Engineer: The starting design is an 87-residue minibinder against a GyrI-like small molecule binding domain-containing protein from Chloroflexota.

Target: MLKIDHRKTLKHLYHPSSKMPMIVNVPPMNFLMMDGRGKPTGSDFQTVPSALYPLAYVLKFMVRADCDIDFHVMPMEVCWQVNREKKEFAWTMMLMQPEYVTKELVEKARRKALPKVKATLLEQVRFESYAEGMCVQFLHMGPYEGMDAALEKMLTVAEAHGYVVPLRNSHDIYLNDVRKTKAENLKAVMRLTVVRKKDTN

Starting binder: SIRERLLEIFKSQEDRDDLIASIIVVLIIVPKDSDKAEEAEAKLQYLVDNGASDEELADALIEILAEYDDETTEEVVEKLAKVVKSS

How does it sit?

Analyst: Its second helix lies against the target's Tyr53, Pro54, Tyr57 and Phe61, with the third helix alongside. Around that patch, acidic binder residues form salt bridges with the target's Lys60, Arg64, Lys112, Lys116 and Lys180. All the structures and binding effects here are predicted, not measured.

Engineer: Is changing the binder's aspartate 33 to glutamate likely to harm binding?

Analyst: Yes, likely harmful. This loop aspartate rests against the target's Lys180 and pairs with its charge. Glutamate keeps the charge but reaches farther, which may spoil the geometry, though the mutant has no reliable pose to confirm that.

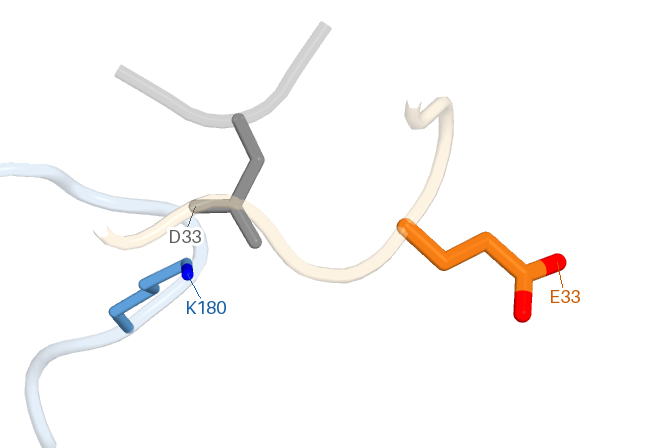
Aspartate 33 to glutamate, overlaid on the earlier pose near target Lys180, with the old side chain gray, the new one orange and target residues blue. Each close-up shows one of several predicted models, with close polar atoms joined by dashes; the text follows the consensus of the predictions, so the two can differ.

Engineer: Is binding gained or reduced with glutamate 41 to aspartate?

Analyst: Reduced, by prediction. From the third helix, Glu41 touches the target's Tyr57 and bridges to its Lys60, despite lying near its like-charged Asp70. The shorter mutant cannot be placed with confidence, so the cause is unclear.

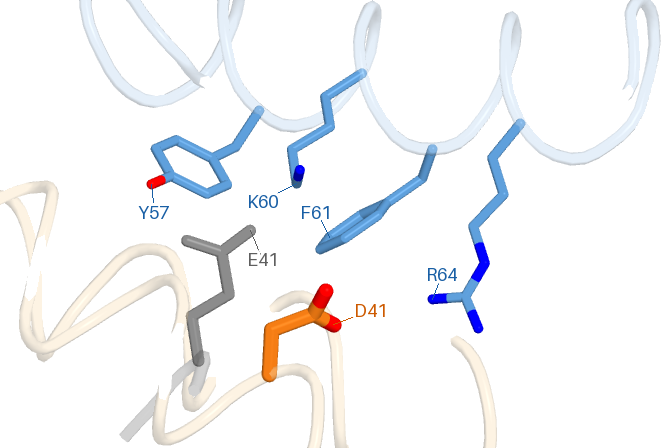
Glutamate 41 to aspartate, with target Tyr57, Lys60, Phe61 and Arg64.

Engineer: True or false: glutamine 45 to leucine would outperform the starting design.

Analyst: True, it is predicted to, and it becomes the current lead. Gln45, in the third helix, only grazes the target's Phe61 and Arg64, whereas leucine nestles against both. A nonpolar side chain probably suits the aromatic ring and arginine's hydrocarbon stem.

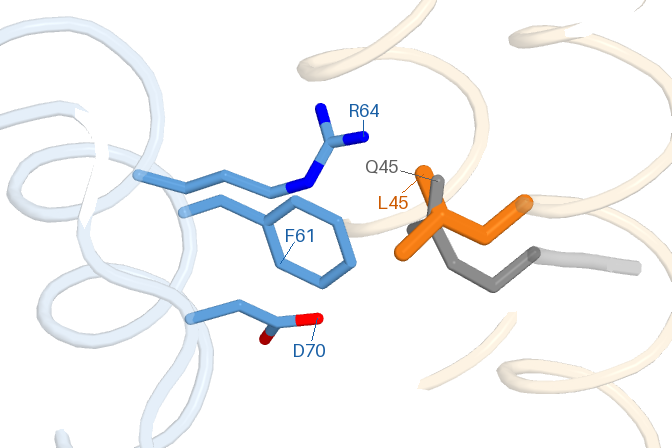
Glutamine 45 to leucine, with target Phe61, Arg64 and Asp70.

Engineer: Would you expect valine 25 to leucine to destabilise the complex?

Analyst: Yes, likely by a lot. Val25, in the second helix, fits against the target's Pro54 and Lys116. The mutant yields no dependable pose, but the space may be too tight for a longer side chain.

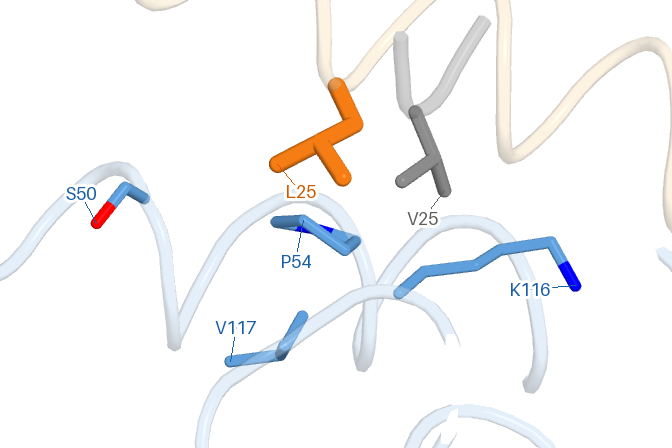
Valine 25 to leucine, with target Ser50, Pro54, Lys116 and Val117.

Engineer: Is serine 34 to valine harmful or helpful?

Analyst: Very helpful, the prediction suggests, so it joins Leu45 in the current lead. At the start of the third helix, serine just brushes the target's Asp177 and Arg179. Valine instead leans on the target's Tyr53, plausibly extending the hydrophobic interface.

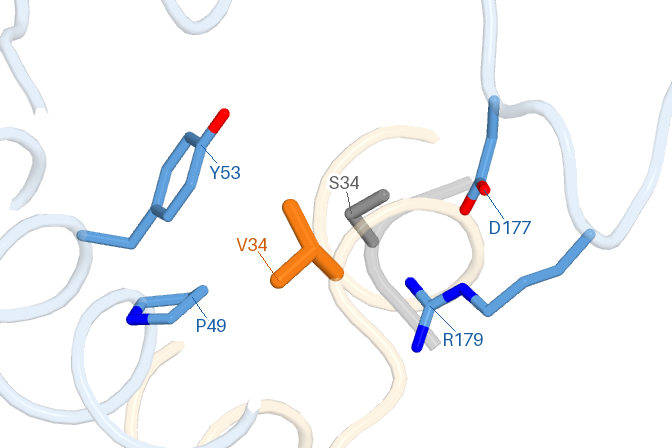
Serine 34 to valine, with target Pro49, Tyr53, Asp177 and Arg179.

Engineer: Would you keep or drop alanine 21 to asparagine?

Analyst: Keep it in the current lead; predicted binding improves. Ala21, in the second helix, contacts only the target's Phe61, while asparagine also reaches its Val58. The binder's Glu41 now meets Phe61 too, though its Asp18 loses the salt bridge to target Lys112. Better filling of space may outweigh that loss.

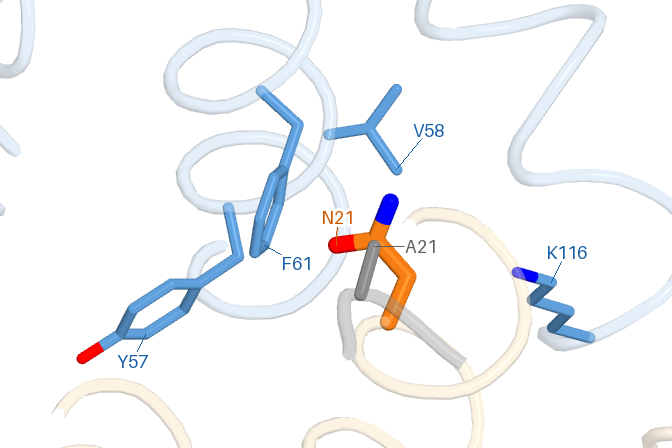
Alanine 21 to asparagine, with target Tyr57, Val58, Phe61 and Lys116.

Engineer: Is the binder's aspartate 54 to leucine likely to hurt binding?

Analyst: No, likely neutral, and the current lead stays. Neither side chain at this fourth-helix position makes lasting contact with the target, which probably explains why losing the charge matters so little.

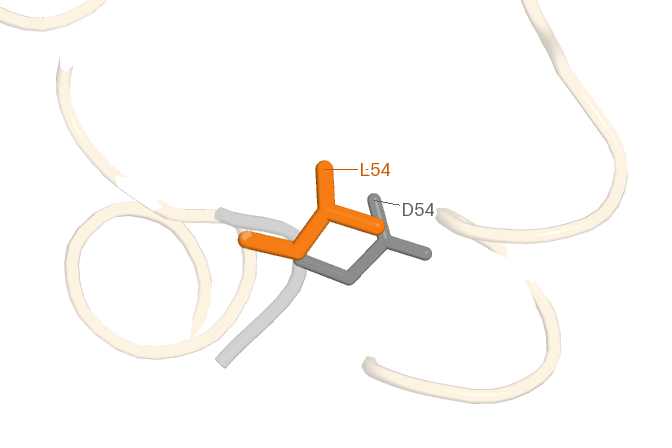
Aspartate 54 to leucine, with no target residue near enough to draw.

Engineer: Does isoleucine 24 to valine gain or reduce binding?

Analyst: Neither; predicted binding is about the same, so isoleucine stays. From the second helix it touches the target's Tyr57 and Phe61, while the smaller valine retains only Tyr57. Other binder residues cover Phe61, perhaps making this contact dispensable.

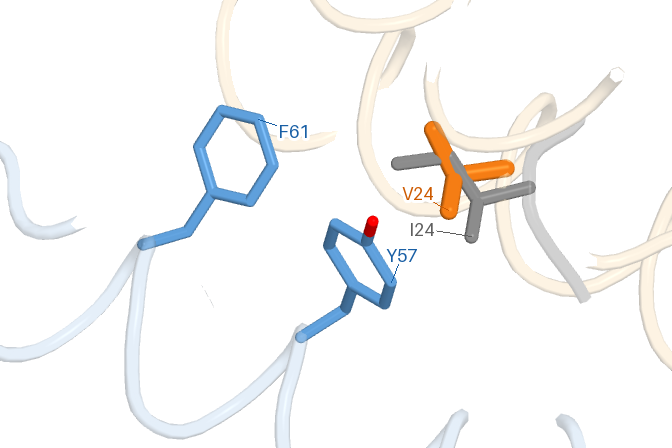
Isoleucine 24 to valine, with target Tyr57 and Phe61.

Engineer: True or false: glutamate 67 to aspartate would outperform the current lead.

Analyst: False, the two are expected to roughly tie, and the mutation is left out. This loop glutamate scarcely reaches the target's Lys180, and aspartate has no persistent contact, so there seems little to lose.

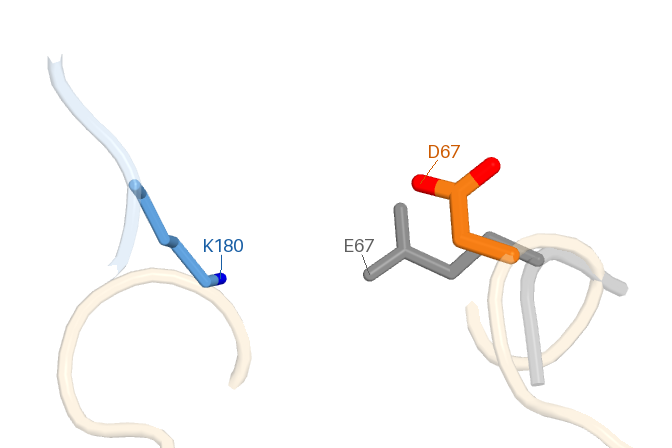
Glutamate 67 to aspartate, with target Lys180.

Engineer: Would isoleucine 28 to arginine destabilise the complex?

Analyst: Yes, severely, as modelled. Ile28, in the second helix, sits against the target's Tyr53, Pro54 and Tyr57. Arginine keeps Tyr53 and hydrogen bonds to Tyr57, but loses Pro54, and the binder shifts. Its Asn21, Val25 and Ile29 find new contacts on those tyrosines, while links from Val25, Lys32 and Asp33 to the target's Lys116, Arg179 and Lys180, respectively, disappear. A long, charged side chain seems ill suited to this hydrophobic spot.

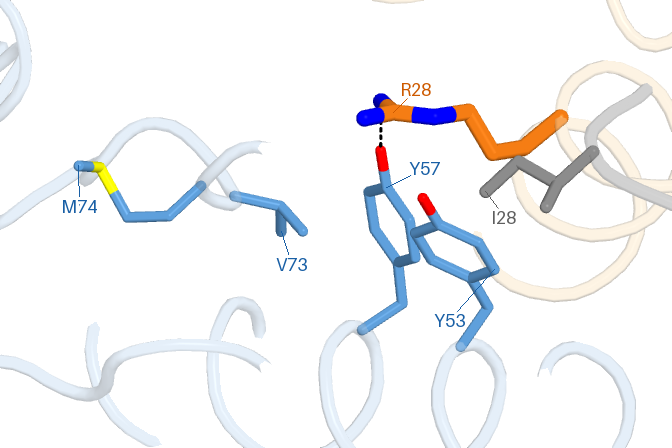
Isoleucine 28 to arginine, with the old binder overlaid on the new pose beside target Tyr53, Tyr57, Val73 and Met74.

Engineer: Does isoleucine 20 to phenylalanine harm or help?

Analyst: It harms predicted binding. Either side chain reaches the target's Phe61 from the second helix, but in the mutant the binder's Asp17 loses its own contact with that ring. The added bulk may crowd it out.

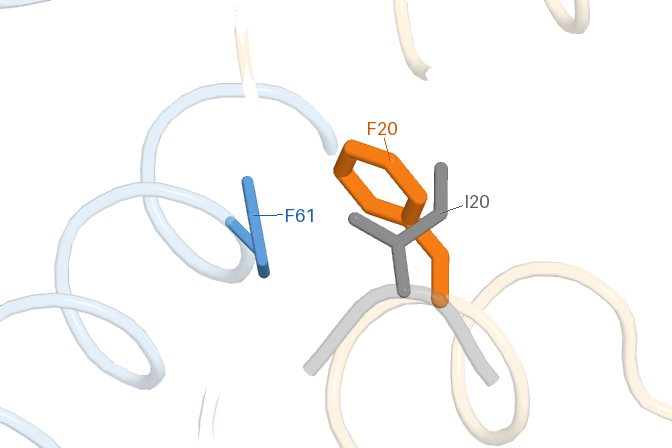
Isoleucine 20 to phenylalanine, with target Phe61.

Engineer: Keep or drop isoleucine 28 to proline?

Analyst: Drop it; predicted binding suffers badly. No trustworthy pose emerges. Proline lacks the backbone hydrogen a helix needs, so it could distort the second helix as well as give up isoleucine's fit against the target's Tyr53, Pro54 and Tyr57.

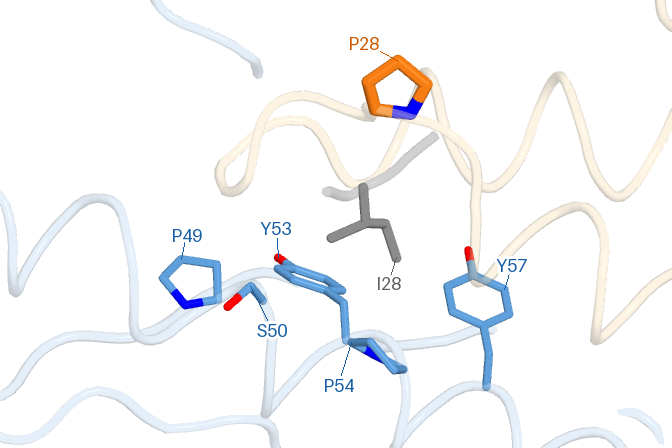
Isoleucine 28 to proline, with target Pro49, Ser50, Tyr53, Pro54 and Tyr57.

Engineer: Is leucine 45 to tryptophan likely to be harmful?

Analyst: Yes, it likely weakens binding, so leucine stays. Both contact the target's Phe61 and Arg64, so the contacts don't explain the difference. The large, rigid ring may simply fit less well.

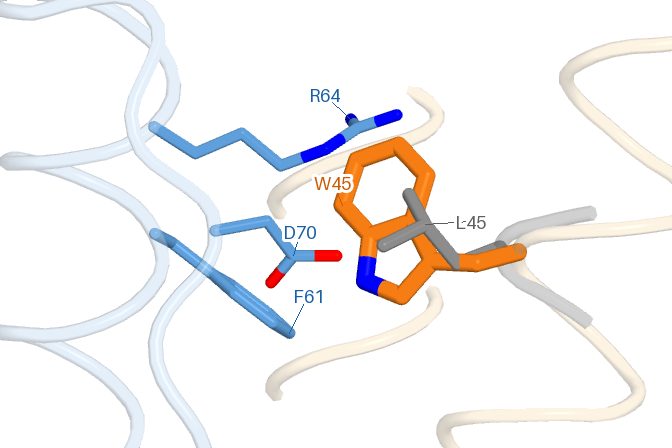
Leucine 45 to tryptophan, with target Phe61, Arg64 and Asp70.

Engineer: Is binding gained or reduced with leucine 45 to aspartate?

Analyst: Reduced in the prediction, and leucine stays. Aspartate trades the packing against target Phe61 and Arg64 for a salt bridge to Arg64, close to the target's negative Asp70. Meanwhile, the binder's Asp49 loses its bridge to Arg64 and its Asp17 loses Phe61. The new charge pair apparently just replaces an existing one, at the cost of nonpolar contact.

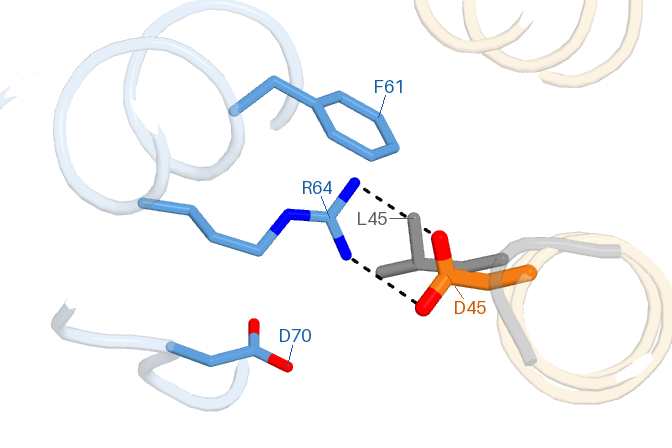
Leucine 45 to aspartate, with target Phe61, Arg64 and Asp70.

Engineer: True or false: glutamate 41 to aspartate would outperform the current lead, which now carries Leu45, Val34 and Asn21.

Analyst: True, it is predicted to, and it is carried forward. Aspartate keeps the target's Tyr57 and the bridge to Lys60, gives up Phe61, and no longer sits near Asp70. The binder's Glu38 gains packing against target His72, although binder Asp49 now lies near Asp70 and binder Ser86 loses a hydrogen bond to the backbone of target Pro115.

Relieved repulsion might help, but this same mutation fared worse in the starting design. Its value seems to depend on the intervening mutations, and nothing shows which.

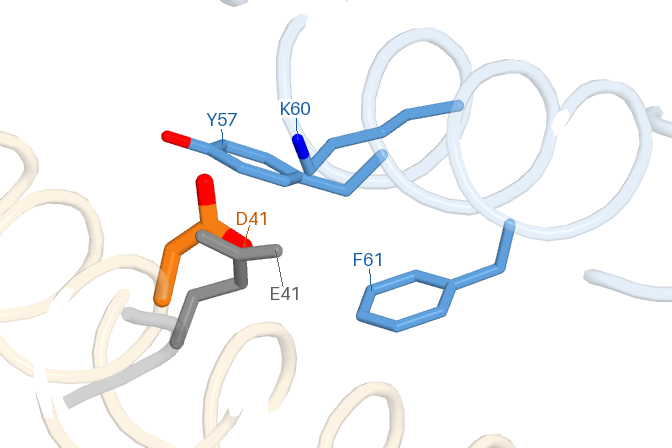
Glutamate 41 to aspartate, with target Tyr57, Lys60 and Phe61.

Engineer: Which design comes out best overall?

Analyst: The one combining Asn21, Val34, Asp41 and Leu45. It has a confidently modelled interface and is predicted to bind far better than the start.

Final binder: SIRERLLEIFKSQEDRDDLINSIIVVLIIVPKDVDKAEEADAKLLYLVDNGASDEELADALIEILAEYDDETTEEVVEKLAKVVKSS

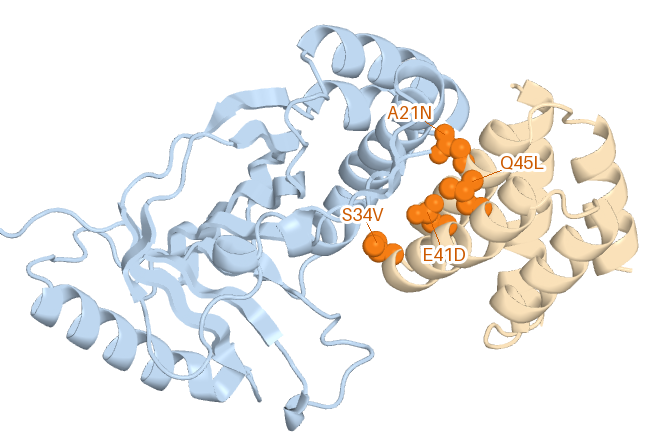
The final complex, with the target pale blue, the binder pale orange and side chains that differ from the start as orange spheres.

Engineer: What does this target want from a binder?

Analyst: The predictions favor close-fitting, moderately sized side chains over the target's Tyr53, Pro54, Tyr57, Val58 and Phe61. On the binder, that means isoleucine at 20 and 28, valine at 25 and 34, leucine at 45, asparagine over alanine at 21, and either isoleucine or valine at 24.

Around that core, they favor acids facing the target's positive charges: binder Asp17 and Asp49 with Arg64, Asp18 with Lys116, Asp33 with Lys180, and Asp41 with Lys60. The preference for aspartate at 41 appears only with the other mutations in place.

They argue against extra bulk at binder positions 20, 25 and 45, a longer acid at 33, arginine or proline at 28, and an acid at 45.